User: The target is a 2Fe-2S iron-sulfur cluster binding domain from Pseudomonadota, and the binder is a nanobody.
Target: MPTVVYVQPDGTREEIQVPVGYSVMEGATMNGIAGIEAECGGACSCATCHAYIDPAWADRLPEMEDIEDAMLDSANERRETSRLTCQISVTEELDGLTVTVVPPY
Starting binder: QVQLQESGGGLVQPGGSLRLSCAASGSISGIDAMGWYRQVPGKERELVATIADEGPPMFADSARGRFTISRGNAKNTVYLQMNNLKPEDTAVYYCWSRKAGRYLSYTWGQGTQVTVSS

In silico complex, binder last:
Amino acid sequence: MPTVVYVQPDGTREEIQVPVGYSVMEGATMNGIAGIEAECGGACSCATCHAYIDPAWADRLPEMEDIEDAMLDSANERRETSRLTCQISVTEELDGLTVTVVPPY
Amino acid sequence: QVQLQESGGGLVQPGGSLRLSCAASGSISGIDAMGWYRQVPGKERELVATIADEGPPMFADSARGRFTISRGNAKNTVYLQMNNLKPEDTAVYYCWSRKAGRYLSYTWGQGTQVTVSS
Repeated sequence: MPTVVYVQPDGTREEIQVPVGYSVMEGATMNGIAGIEAECGGACSCATCHAYIDPAWADRLPEMEDIEDAMLDSANERRETSRLTCQISVTEELDGLTVTVVPPY
Repeated sequence: QVQLQESGGGLVQPGGSLRLSCAASGSISGIDAMGWYRQVPGKERELVATIADEGPPMFADSARGRFTISRGNAKNTVYLQMNNLKPEDTAVYYCWSRKAGRYLSYTWGQGTQVTVSS
């Protein structure tokens, strides 16, 4: 079962096993990871699941769709490593994926 | 557009059981996961249980062993069986669906109140 590492702004690391077929956001919200929320009411309609992807993993993720890119422009503190975690499905190849939580405010 | 309608909430005594149902309608082609969140006023939503087309159901620690989740044959309905209910299970329970396509699309229902008290 793949492990996703959620890094909090204070540097705390939380390692969560997330089954293949679930998103990084679903793993976070199932396990109470602060700062990742599932408030979207439609296709990429909010940025509450925003996180920074560890650069070691950036090239292994699916390409960002235009709608995700547009929504990230409204996100707090967007960076080049920004992704919406609701758009990242966990796979066996992503075992150890490391993301840094970005508080929505 | 996906539209979700929850039912089955209500008032129950501690130790009791409730079964929640949720029906999806509208543009339901491509739904590949459904589940339940709950929210206590003043707190963030908590994912309680989810079931995807692939892989096992997932449950929050607070629900594991007491709740079960299933889908109807047409995969546009999800059920949450809640047994041995406790006062801390009191919340609004929201049905949730995920639709796969070029991107993942999430939809919430309006919620159904579950109250567990003497």
What is the site like?

Expert: Numbering runs sequentially along each chain, without an antibody scheme. On the target, a loop bearing Y22 leads into a helix with E26, T29 and M30. Nearby lie the loop from E37 to C44 and a patch formed by E65, I67 and Q87. The binder's CDR2 meets target Y22, its framework covers the helix, and its CDR3 reaches from target E26 to that patch. Every structure and outcome here is computed rather than measured, however plausible it looks.

User: In the first trial, does combining T50A, E54Y, R98V and S105Y disrupt association with the target?

Expert: Yes, predicted association is severely disrupted. In the parent sequence, the best design so far, binder R98 forms a salt bridge with target E26 and a hydrogen bond to the backbone of G21. Valine can do neither. Binder T50 rests on target Y22, while E54 and S105 are peripheral. The variant has no reliable placement, and the four changes cannot be separated.

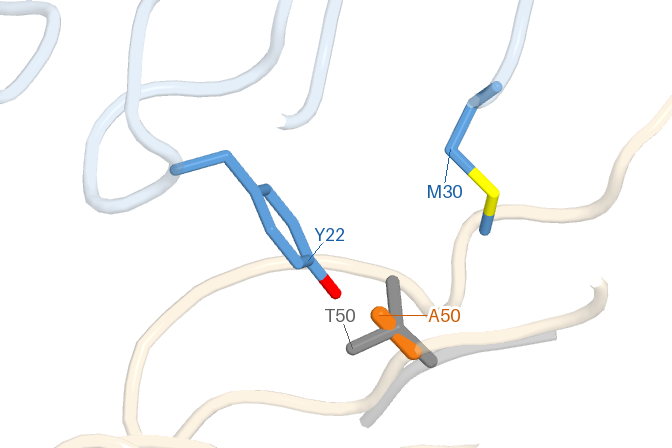
T50A is shown near target Y22 and M30, with the old side chain gray, the new one orange and target residues blue. Only one of the repeated predictions is pictured each time, with dashes for its possible hydrogen bonds; the text goes by what most predictions agree on, which may be fewer bonds.

User: I'm tempted to drop R98W from the panel. Would that mean missing a better binder?

Expert: No, drop it; predicted binding declines sharply. This single change leaves the complex without a trustworthy structure. Tryptophan is bulky and uncharged, so the likely cost is the pairing with target E26, perhaps compounded by crowding near G21.

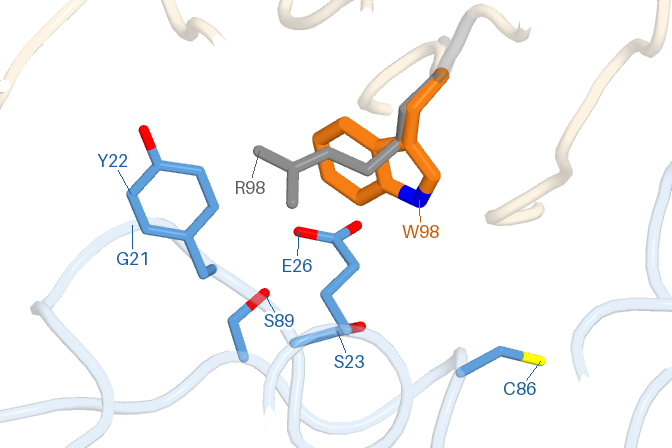
R98W is laid onto the earlier design's pose near target G21, Y22 and E26.

User: Does R102K with L104P and S105D reduce binding?

Expert: Yes, it greatly reduces predicted binding, and the new contacts are uncertain. Lysine could preserve binder R102's salt bridge with target E65. But proline lacks an amide hydrogen and restricts the chain, which may spoil binder L104's backbone hydrogen bond to target Q87. Aspartate also brings negative charge to an acidic surface.

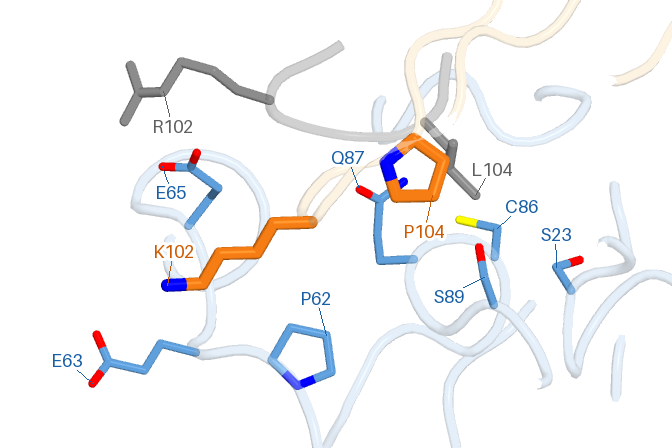
L104P and R102K are shown with target E65, C86 and Q87.

User: True or false: relative to the parent sequence, A52E, Y103I and S105G together would favor binding.

Expert: False; they are predicted to disfavor it strongly. Binder A52 sits against target Y22, and binder Y103 against target I67. Glutamate may be awkward beside the tyrosine ring, isoleucine removes an aromatic surface, and glycine may loosen CDR3. With no dependable model of the complex, these remain possibilities.

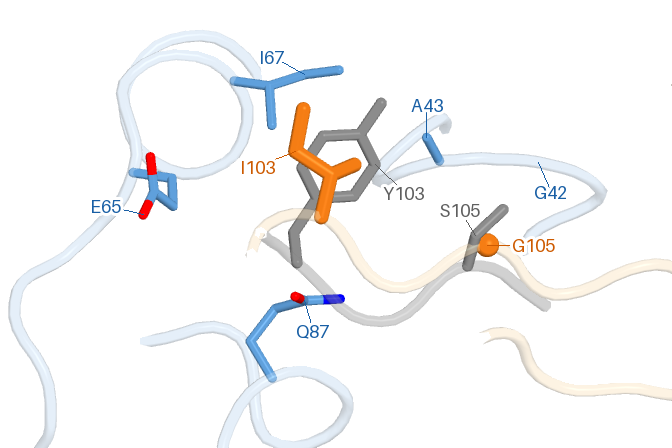
Y103I and S105G are laid onto the earlier design's pose near target A43, I67 and Q87.

User: Does the set F59Y, Y103F and L104F reduce the binder's affinity?

Expert: No, predicted affinity stays about as it is, so the parent sequence stands. Binder Y59 only grazes target M30, as before, and F103 still meets target I67, suggesting the hydroxyl is dispensable there. Binder F104 keeps the backbone bond to target Q87 and also reaches S23 and S89, while binder T50 gains a backbone bond to target Y22. The added contacts bring no clear benefit.

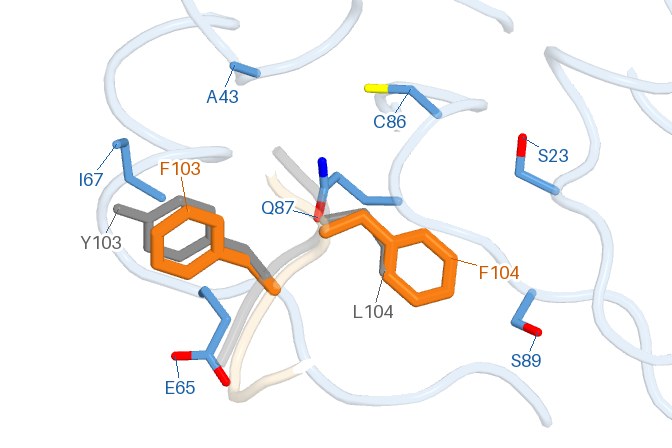
L104F and Y103F are shown with target S23, I67, Q87 and S89.

User: Would P57M, R102Y and L104E help or hurt the interaction?

Expert: Hurt, and badly, in the prediction. Tyrosine cannot replace binder R102's charge pairing with target E65, and glutamate puts an acid where leucine lay against target Q87. Binder P57 hardly reaches target Y22, though it may shape CDR2. No convincing arrangement emerges to distinguish these effects.

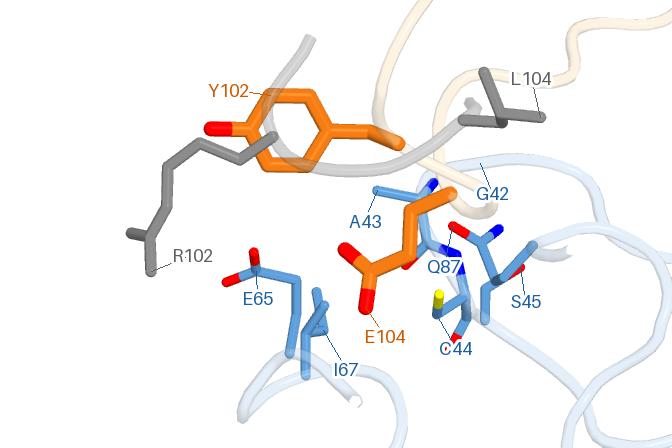
L104E and R102Y are laid onto the earlier design's pose near target E65, I67 and Q87.

User: Does F59N with R98K and L104F disrupt association?

Expert: Yes, predicted association is weaker, and the binder's position is unclear. L104F was tolerated earlier, which shifts suspicion to the others. Lysine keeps the charge but may not span target E26 and G21 as arginine's branched tip does. Asparagine at 59 removes a ring that could support the binder's own fold.

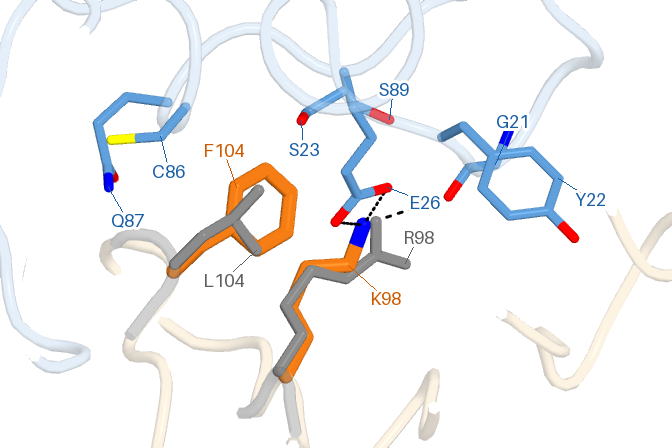
L104F and R98K are shown with target G21, E26 and Q87.

User: I'm tempted to drop the variant with W96G, Y103R and Y106F. Would I miss a better binder?

Expert: No, drop it; binding is expected to decline. Glycine removes the ring that binder W96 lays against target E26, and phenylalanine cannot make binder Y106's hydrogen bonds to target S23 and E26. Arginine at 103 puts a charge by the nonpolar target I67. The structure is too uncertain to say which matters.

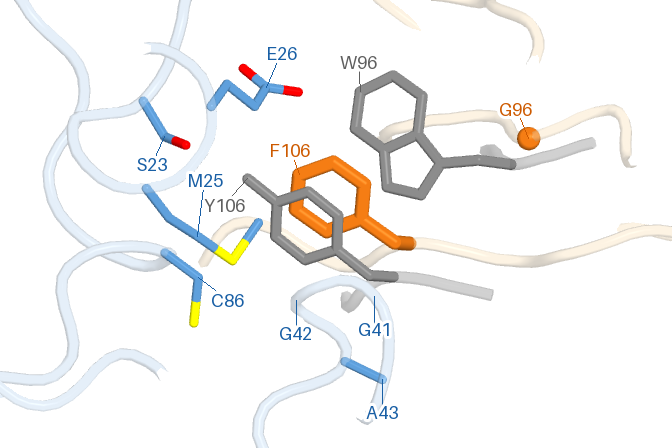
Y106F and W96G are shown with target S23, M25 and E26.

User: Does combining Y103M, L104F and Y106V reduce binding?

Expert: No, predicted binding holds about level, and the parent sequence is retained. Binder M103 extends beyond target I67 to C44, E65, E68 and Q87, and F104 keeps the backbone bond to Q87. Binder V106 trades the tyrosine's hydrogen bonds for contact with target G41, G42 and A43. Elsewhere, binder W96 gains a hydrogen bond to target G41, but binder L47 leaves target E26 and T29, and binder E44 nears the like-charged target E39. Gains and losses may cancel.

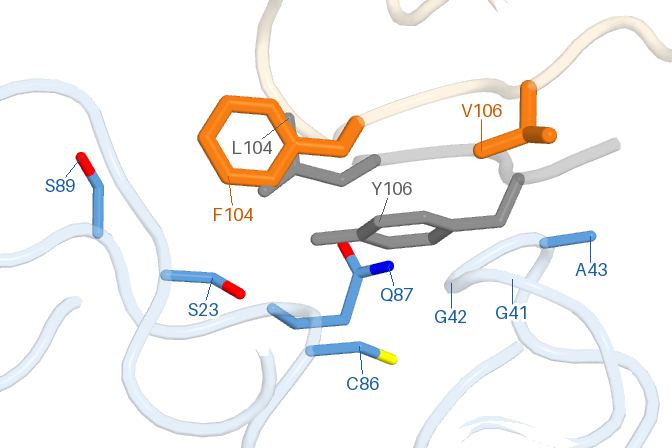
Y106V and L104F are shown with target G41, G42, A43 and Q87.

User: True or false: relative to the parent sequence, A52L would favor binding.

Expert: True, according to the prediction, and A52L enters the parent sequence. Alanine touched target Y22 and made a backbone hydrogen bond to it. Leucine gives up that bond but covers both G21 and Y22. Binder T50 gains a backbone bond to target Y22, and binder M58 reaches target E26. The larger nonpolar side chain probably fits this loop more snugly.

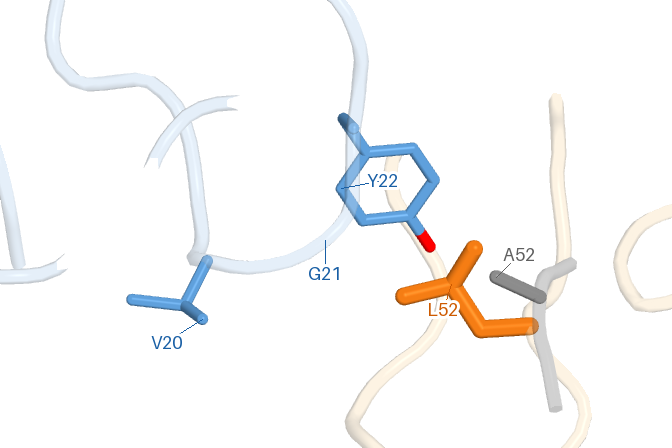
A52L is shown with target V20, G21 and Y22.

User: Does the set T50D, R98Y and L104V reduce affinity?

Expert: Yes, it reduces predicted affinity greatly, leaving no credible bound structure. Tyrosine forfeits binder R98's salt bridge with target E26, and aspartate places a charge where binder T50 lay against target Y22. Valine could in principle keep position 104's backbone bond to target Q87. Every replacement of R98 so far accompanies a loss, though only R98W isolates it.

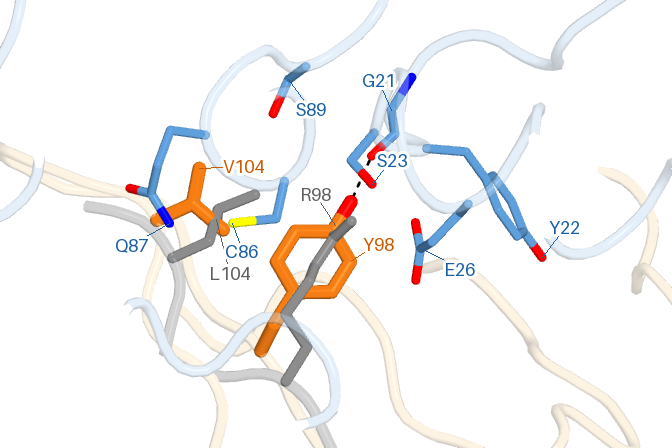
L104V and R98Y are shown with target G21, E26 and Q87.

User: Would T50A, Y103F, L104S and Y106H help or hurt?

Expert: Help, the prediction says, and all four are carried forward. Binder F103 now lies against target E68, M71 and Q87 as well as I67, a broader, partly nonpolar seat for its ring. Binder A50 and S104 keep their backbone bonds to target Y22 and Q87, respectively, so small side chains appear sufficient. Binder H106 only skims the target, losing the tyrosine's bonds to S23 and E26. The wider contact at 103 may outweigh that, but no change is isolated.

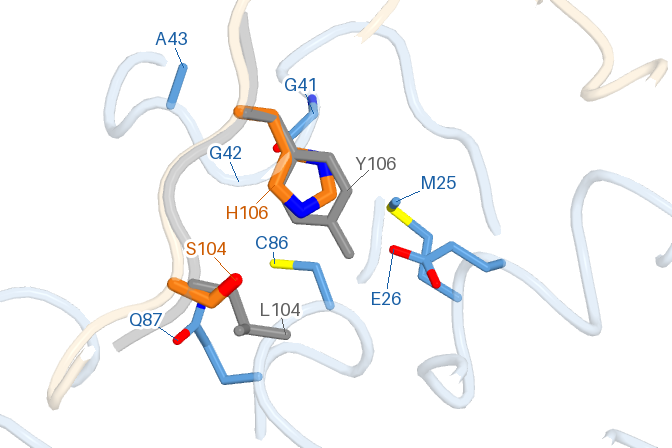
Y106H and L104S are shown with target M25, E26 and Q87.

User: Does I51P disrupt association?

Expert: Yes, predicted association is heavily disrupted, and the binder finds no well-defined position. Binder I51 scarcely contacts target Y22, so lost contacts don't explain this. Proline probably distorts the strand that presents binder A50 and L52 to that tyrosine.

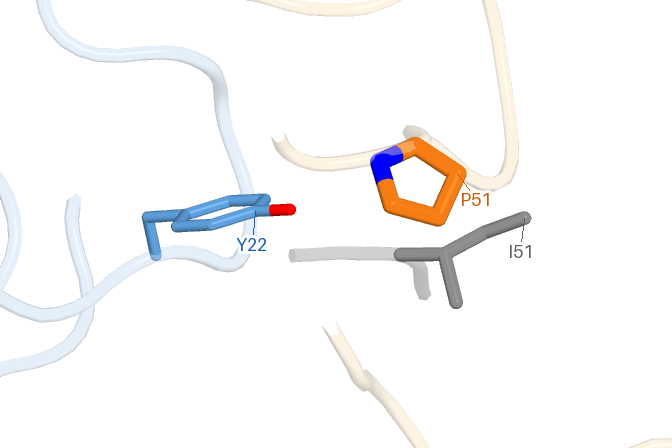
I51P is shown beside target Y22.

User: I'm tempted to drop A50G with W96Y and R102Q. Would that mean missing a better binder?

Expert: No, drop it; modelled binding declines. Binder G50 keeps the backbone bond to target Y22 but has no methyl group to rest on it. The smaller ring of binder Y96 only brushes target E26, which binder M58 also leaves. Neutral Q102 loses the salt bridge with target E65. Each change thins the interface, and any could contribute.

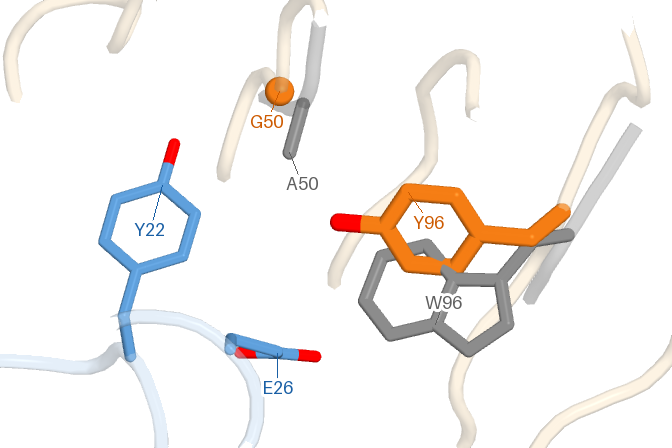
A50G and W96Y are shown with target Y22 and E26.

User: Does combining A50I, L52I, F103I and S104G reduce binding?

Expert: Yes, predicted binding falls steeply. Binder I52 still covers target G21 and Y22, and I50 adds contact with target E26. But binder I103 exchanges target E68 and M71 for C44 and E65, and G104 loses the bond to target Q87. Binder H106 gains a hydrogen bond to target G42, while framework Y37 loses its bond to target T29 and its contact with A38. This suggests the binder shifts to a poorer seat.

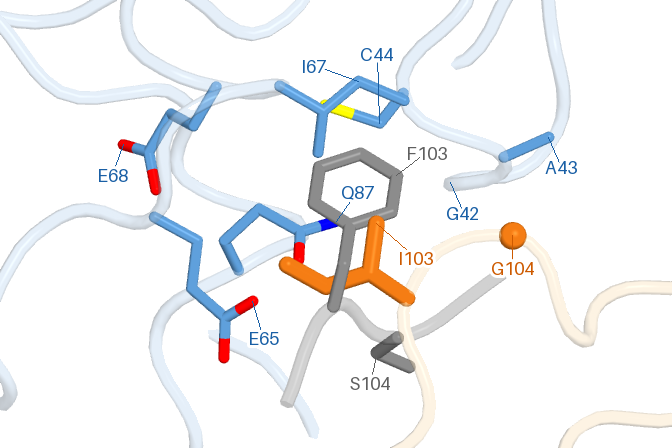
F103I and S104G are shown with target C44, E65, I67, E68 and Q87.

User: True or false: relative to the parent sequence, P57V, F59Y and S105Y would favor binding.

Expert: True; predicted binding improves, and all three are kept. Binder S105 had no consistent contact, whereas tyrosine lies across target A43 and I67, a nonpolar surface suited to a ring. Binder V57 and Y59 remain at the fringe, by target Y22 and M30. Binder P56 gains contact with target P19, and binder M58 loses a backbone bond to target Y22. Y105 is a plausible contributor, though not isolated. Like T50A, it also appeared in the first trial, so a losing combination need not condemn each member.

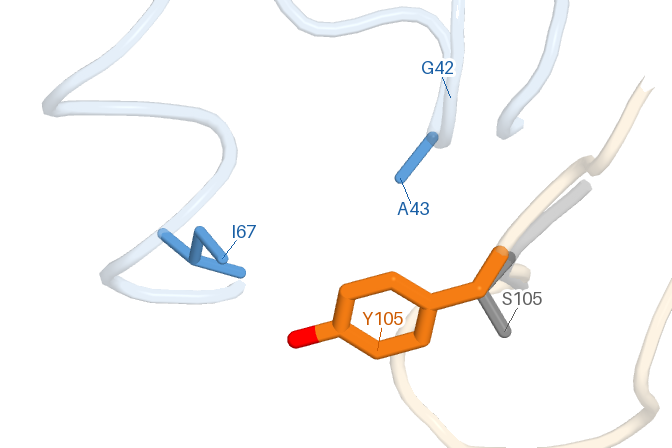
S105Y is shown with target G42, A43 and I67.

User: Which design is best overall?

Expert: That one, carrying T50A, A52L, P57V, F59Y, Y103F, L104S, S105Y and Y106H. It is predicted to bind far better than the start, with moderate confidence in the interface.
Final binder: QVQLQESGGGLVQPGGSLRLSCAASGSISGIDAMGWYRQVPGKERELVAAILDEGPVMYADSARGRFTISRGNAKNTVYLQMNNLKPEDTAVYYCWSRKAGRFSYHTWGQGTQVTVSS

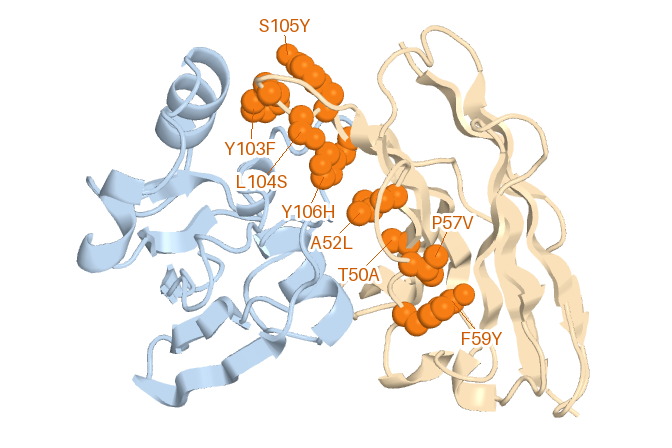
The final complex shows the target in pale blue and the binder in pale orange, with side chains that differ from the start as orange spheres.

User: What does this target want from a binder?

Expert: The predictions favor arginines at binder 98 and 102, pairing with target E26 and E65, and W96 lying against target E26. Around target Y22 they favor nonpolar side chains: alanine at 50, leucine at 52 and the original M58. At the target's I67 patch they favor rings at 103 and 105, although methionine at 103 is tolerated. Position 104 accepts leucine, phenylalanine or serine while its backbone bonds to target Q87, and 106 can do without tyrosine. Framework Y37 and L47 cover the target's helix around T29 and were never varied.

The clearest changes to avoid are R98W and I51P. Evidence from combinations also argues against other replacements of the two arginines, shrinking W96, isoleucine at 103, proline or glycine at 104, and new acidic residues facing this already acidic site.